Designing a nanobody against a UbiC transcription regulator-associated domain

A tyrosine sits on a sheet of strands in this UbiC transcription regulator-associated domain from Actinomycetes, at a site that also includes greasy side chains, glutamates and an arginine. The binder is a 119-residue nanobody, with three variable loops (CDR1 to CDR3) on a supporting framework. Every structure here is computed, and every effect comes from comparing modelled interfaces, with nothing measured.

Target: MVFIERLRYLGDLPLSLDLTYLVPDIGTEVLGHALESEDVFPLIEQVSGQPLGSASLALEAIPADPHTAATLQLPDGAALLMLERLTSLDDGRPVDLEYIRMRGDRITMRGSLTRSST

Starting binder: EVQLVESGGGLVQPGGSLRLSCAASGRTFRTTAMGWFRQAPGQEREFVALIFLRVDMTDYSDSAKGRFTISRDNAKNTVYLQMNSLKPEDTGVYFCAAYSLASPPYIYWGQGTQVTVSS

Residues are numbered sequentially along each chain, not by an antibody scheme. Each design is made from the best design so far and compared with it. Swaps are always in the binder.

1. What does A102G, which removes a methyl group from CDR3, do to the complex? Prediction: the swap is neutral and is not kept. The binder's Ala102 only grazes the target's Arg101; the pose shifts, and the glycine grazes the target's Asp65 instead. The methyl group apparently contributes little.

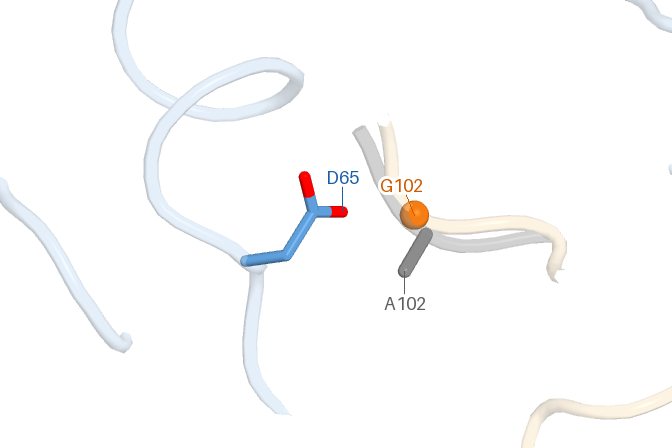
A102G beside target Asp65, with the old side chain gray, the new one orange and target residues blue, as in all close-ups. Each close-up shows one of several predicted models, with close polar atoms joined by dashes; the discussion ignores those that don't recur across predictions.

2. How does L101I, which rearranges a CDR3 side chain, fare? Prediction: the calculation disfavors it. The binder's Leu101 rests against the target's Leu19 and Tyr99, while the isoleucine design cannot be placed reliably. Both residues are equally greasy, so branching next to the backbone may be the problem.

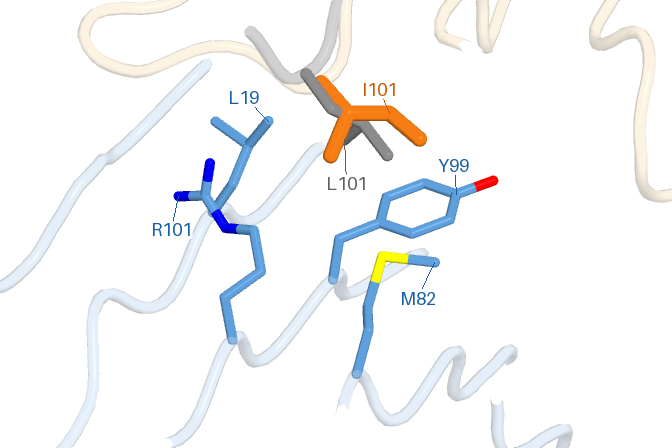
L101I with target Leu19, Met82, Tyr99 and Arg101.

3. What follows from R54Y, a ring in place of a charge in CDR2? Prediction: the swap is deleterious. The binder's Arg54 forms salt bridges with the target's Glu60 and Glu84, whereas tyrosine merely brushes Glu84 and Tyr99. An uncharged ring probably makes a poor partner for this acidic patch.

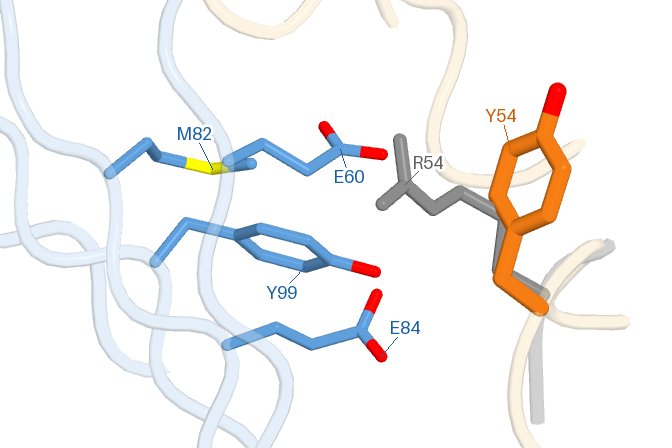
R54Y with target Glu60, Met82, Glu84 and Tyr99.

4. What is the effect of F52L/L101G, which shrinks residues in CDR2 and CDR3? Prediction: the pair strongly destabilizes the complex. The binder's Phe52 normally nestles among the target's Phe3, Tyr21 and Leu97, and its Leu101 covers a neighboring nonpolar patch. With both trimmed, no dependable pose emerges, and this design alone cannot divide the blame.

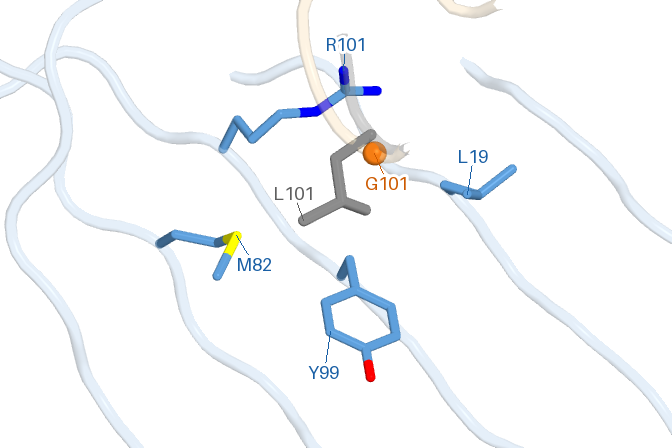
L101G, with the variant laid onto the earlier pose, among target Leu19, Met82, Tyr99 and Arg101.

5. And L101G by itself? Prediction: it is disfavored, though less than the pair. Glycine has no side chain to offer the target's Leu19 and Tyr99, and the pose is again uncertain. The milder penalty suggests that F52L does additional harm in design 4.

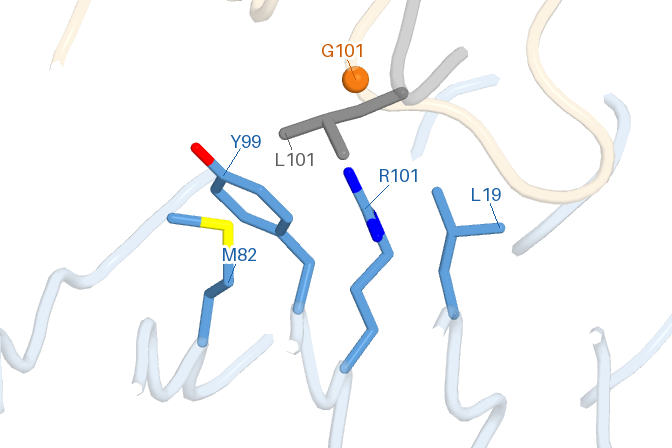
L101G with target Leu19, Met82, Tyr99 and Arg101.

6. How does the complex respond to R54I in CDR2? Prediction: the swap is strongly deleterious, and the model finds no settled placement. Short, nonpolar isoleucine cannot pair with the target's Glu60 and Glu84 as arginine does, and it may shield these carboxylates from water without compensating them.

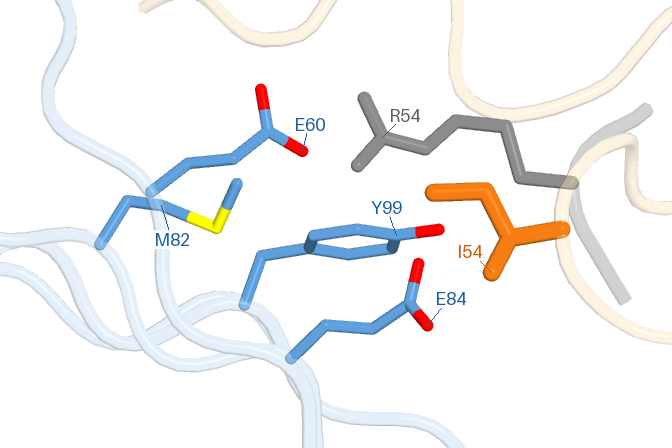
R54I with target Glu60, Met82, Glu84 and Tyr99.

7. What does A102W, a large ring in CDR3, bring? Prediction: no real change, so alanine stays. Tryptophan lies against the target's Met82, Tyr99 and Arg101, and its backbone hydrogen bonds to that arginine. Meanwhile the binder's Tyr99 leaves the target's Phe3, and its Tyr106 stops leaning on Glu5, so gains and losses may cancel.

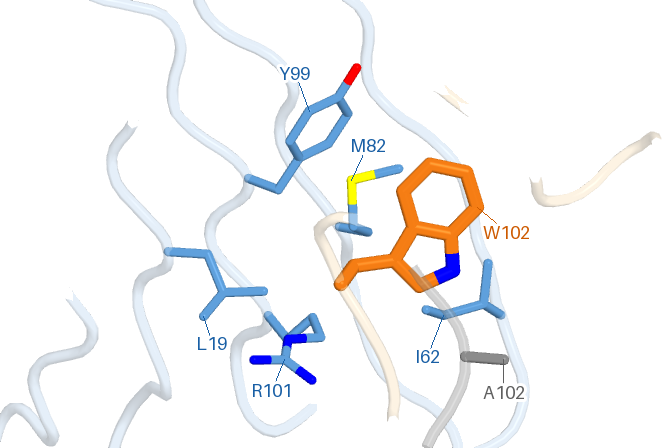
A102W, with the old binder laid onto the new pose, near target Met82, Tyr99 and Arg101.

8. What happens when L50K/L101E puts charges into CDR2 and CDR3? Prediction: the calculation strongly disfavors the design. The original leucines meet nonpolar surface, Leu50 at the target's Met1 and Leu101 at its Leu19 and Tyr99, and the variant has no trustworthy pose. Burying charge is costly, a plausible explanation for either swap.

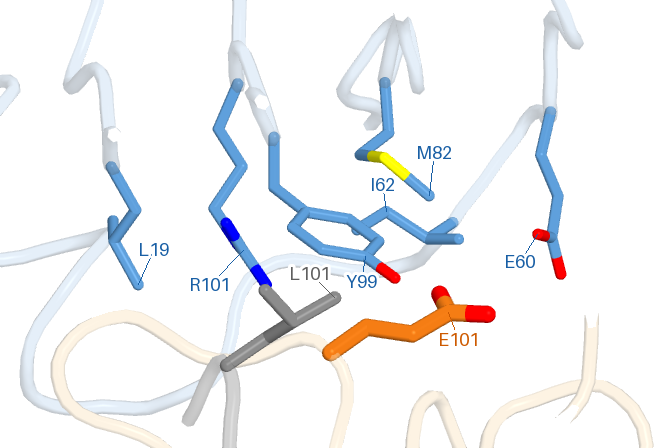
L101E with target Leu19, Glu60, Tyr99 and Arg101 among the residues drawn.

9. Where does R54E, a charge reversal in CDR2, lead? Prediction: the complex is greatly destabilized, and its arrangement becomes uncertain. In the old pose, the glutamate would face the target's Glu60 and Glu84, presumably turning attraction into repulsion. Together, the swaps here suggest that this patch prefers a positive partner.

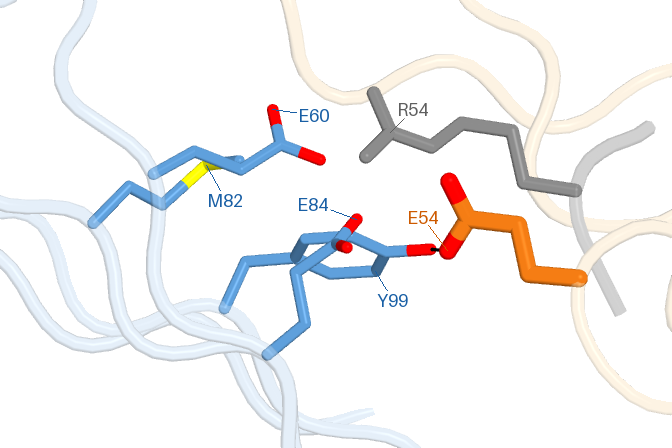
R54E with target Glu60, Met82, Glu84 and Tyr99.

10. What does F52I do in CDR2? Prediction: it is deleterious. The phenylalanine's contacts with the target's Phe3, Tyr21 and Leu97 give way to an unresolved pose. Isoleucine is also hydrophobic, so the size and flatness of the ring seem to matter among these largely aromatic neighbors.

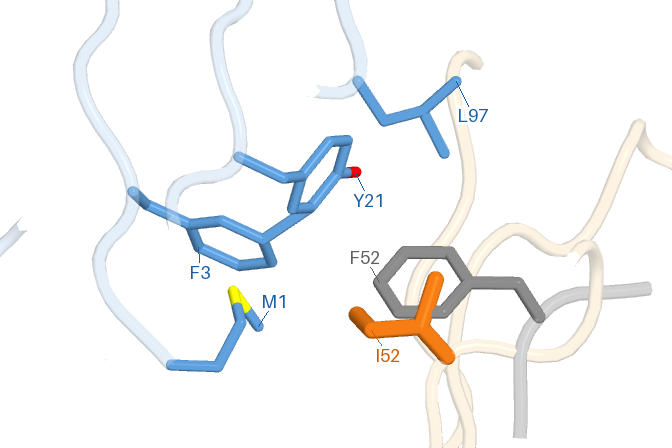
F52I with target Met1, Phe3, Tyr21 and Leu97.

11. How does S103G/P105L, which alters the flexibility of CDR3, compare? Prediction: the pair is beneficial and becomes the best design so far. Where the binder's Ser103 leans on the target's Asp65, Gly103 makes backbone hydrogen bonds to Asp65 and Arg101. Pro105 has no lasting contact, but Leu105 reaches the target's Phe3 and Leu19. The binder's Tyr106 gives up the target's Glu5. A freer loop may fit more closely, though neither swap can claim the gain alone.

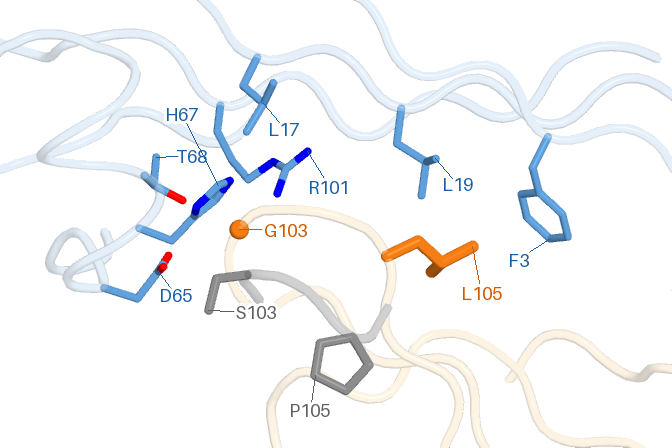
S103G/P105L with target Phe3, Leu19, Asp65 and Arg101 among the residues drawn.

12. What comes of A102R, a long, positive side chain in CDR3? Prediction: it strongly stabilizes the complex and is carried forward. Alanine hardly reaches the target's Asp65, while arginine lies against its His67. The binder's Leu101 trades the target's Leu19 for contact and a backbone hydrogen bond with Arg101, its Gly103 bonds to Thr68, and its Pro104 leaves His67. Since tryptophan is neutral in the earlier loop, this reseating seems a likelier cause than bulk alone.

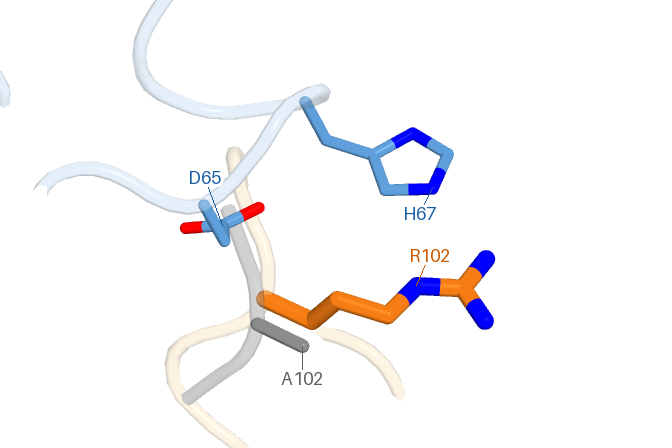
A102R with target Asp65 and His67.

13. What is the result of L105D, which puts an acid in CDR3? Prediction: the swap is strongly disfavored. The binder's Leu105 covers the target's Phe3 and Leu19 and makes a backbone hydrogen bond to Glu5; aspartate holds on to nothing consistently. The binder's Arg102 also loses the target's His67, and Gly103 its bond to Asp65, suggesting that the leucine anchors the loop.

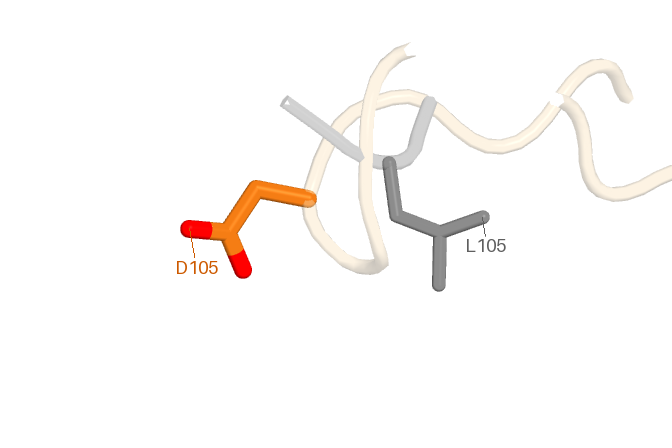
L105D, with the old binder laid onto the new pose and no target residue close enough to draw.

14. How does V55D/P104V, spanning CDR2 and CDR3, turn out? Prediction: it is highly deleterious, with no convincing pose. The binder's Val55 sits against the target's Leu86 and Leu97, an unwelcoming place for a charge. Its Pro104 only skims the target's Glu5, Leu17 and Thr71 but may shape the loop, so either swap could be responsible.

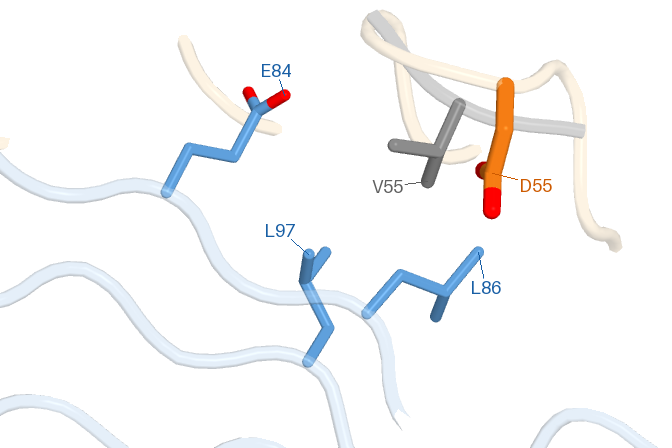
V55D, with the variant laid onto the earlier pose, near target Glu84, Leu86 and Leu97.

15. What about F52P/R102K, in CDR2 and CDR3? Prediction: the complex is strongly destabilized. The binder adopts a different pose, in which Pro52 just brushes the target's Glu84 and Leu86, abandoning the ring's contacts with Met1, Tyr21 and Leu97. Lys102 forms a salt bridge with the target's Asp65 in place of arginine's contact with His67. Losing the ring is a likely cost, given design 10, but the lysine's share is unknown.

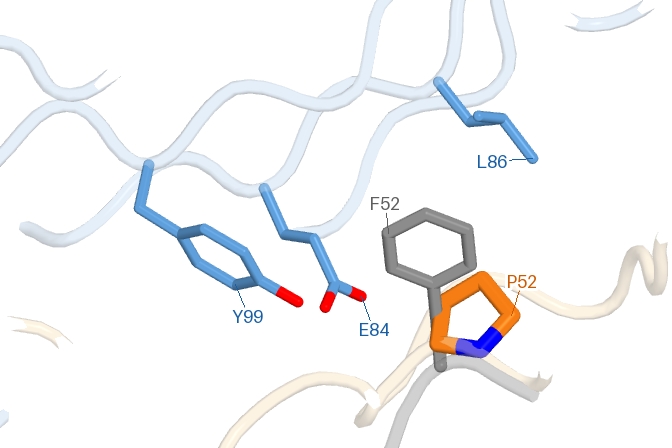
F52P, with the old binder laid onto the new pose, near target Glu84, Leu86 and Tyr99.

16. What does Y99D/L105S, two small polar residues in CDR3, produce? Prediction: the calculation heavily disfavors it. The binder's Asp99 hydrogen bonds to the target's Tyr21, which the tyrosine only grazes, but Ser105 keeps none of the leucine's hold on Phe3, Leu19 and Glu5. The loop's links to the target's His67 and Asp65 change as in design 13, which points toward position 105 without clearing Y99D.

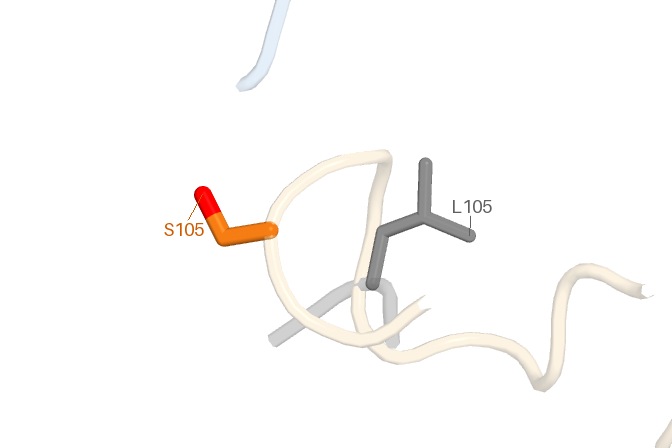
L105S, with the old binder laid onto the new pose and no target residue close enough to draw.

17. What happens when G103N adds a side chain in CDR3? Prediction: the swap is strongly deleterious, leaving the pose in doubt. The backbone of the binder's Gly103 hydrogen bonds to the target's Asp65, Thr68 and Arg101. Such a close approach may leave no room for asparagine, or require a bend that comes easily to glycine.

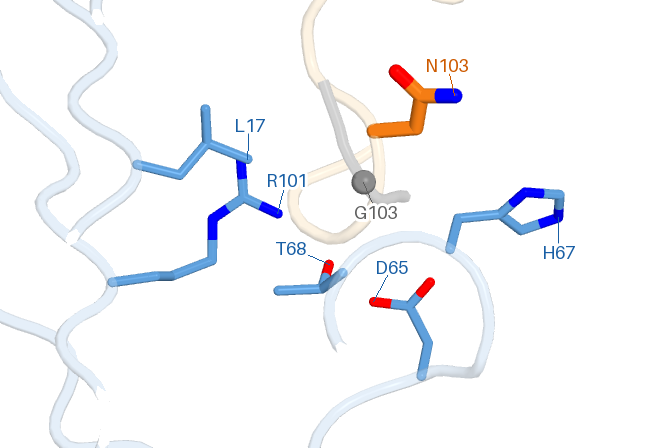
G103N, with the variant laid onto the earlier pose, near target Asp65, Thr68 and Arg101.

18. How does T32I, which removes a hydroxyl from CDR1, fare? Prediction: the calculation favors it, and it joins the best design so far. The binder's Thr32 hydrogen bonds to the target's Tyr21 and touches Tyr99; isoleucine gives up the bond and keeps the contact. The binder's Leu50 also meets the target's Met1. Extra nonpolar surface against the ring may be worth more than the bond.

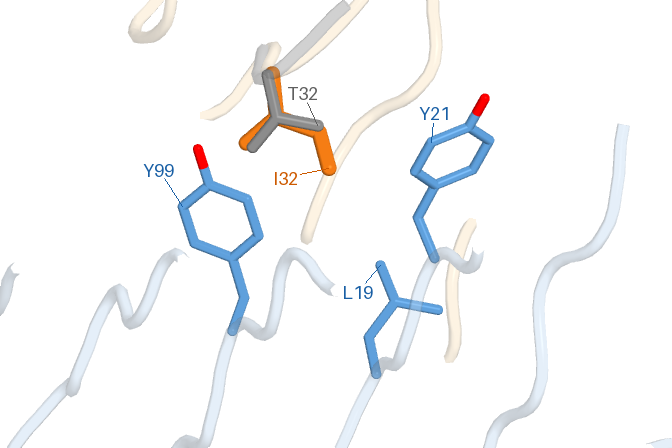
T32I with target Leu19, Tyr21 and Tyr99.

19. What is the effect of R54K/Y99F, conservative swaps in CDR2 and CDR3? Prediction: the pair is neutral and is not adopted. The binder's Phe99 touches the target's Met1 and Phe3 just as tyrosine does. Lys54 makes no persistent contact, losing the salt bridges to the target's Glu60 and Glu84, but the binder's Arg30 now pairs with Glu60. That substitute, or the retained positive charge, may cushion the loss.

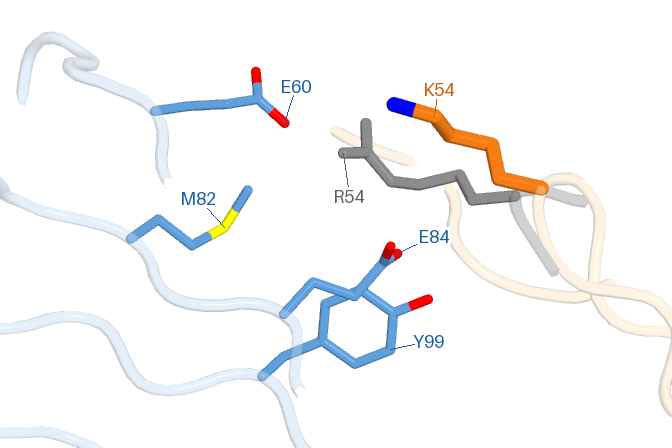
R54K with target Glu60, Met82, Glu84 and Tyr99.

The best design overall is design 18, which carries T32I/A102R/S103G/P105L. The calculation strongly favors it over the start and models its interface with confidence.

Final binder: EVQLVESGGGLVQPGGSLRLSCAASGRTFRTIAMGWFRQAPGQEREFVALIFLRVDMTDYSDSAKGRFTISRDNAKNTVYLQMNSLKPEDTGVYFCAAYSLRGPLYIYWGQGTQVTVSS

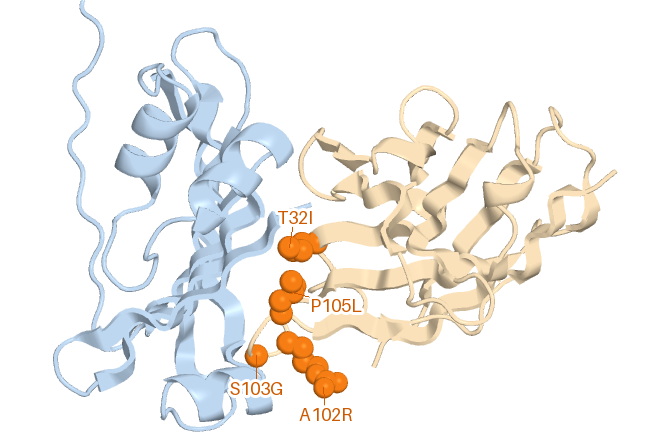
The final complex, with the target pale blue, the binder pale orange and side chains that differ from the start as orange spheres.

What does this target want? Across its strands, the predictions favor well-shaped nonpolar side chains. The binder's Phe52 supplies an aromatic ring for the target's Phe3, Tyr21 and Leu97. Leu101 and Ile32 flank the target's Tyr99, and Leu105 covers its Phe3 and Leu19. Leu50 and Val55 extend this greasy surface in the models, although neither is tested alone.

Around that core, the predictions favor a positive residue at binder position 54, near the target's Glu60 and Glu84; lysine appears tolerable, at least alongside Y99F. They also favor Arg102 against the target's His67, and Gly103, whose backbone reaches its Asp65, Thr68 and Arg101.

The calculations disfavor uncharged or acidic residues at binder position 54, aliphatic replacements for Phe52, a shortened or rebranched Leu101, asparagine at 103 and aspartate at 105. Extra contacts alone are a poor guide: Trp102 adds them with no predicted gain, while Ile32 gives up a hydrogen bond and is still favored.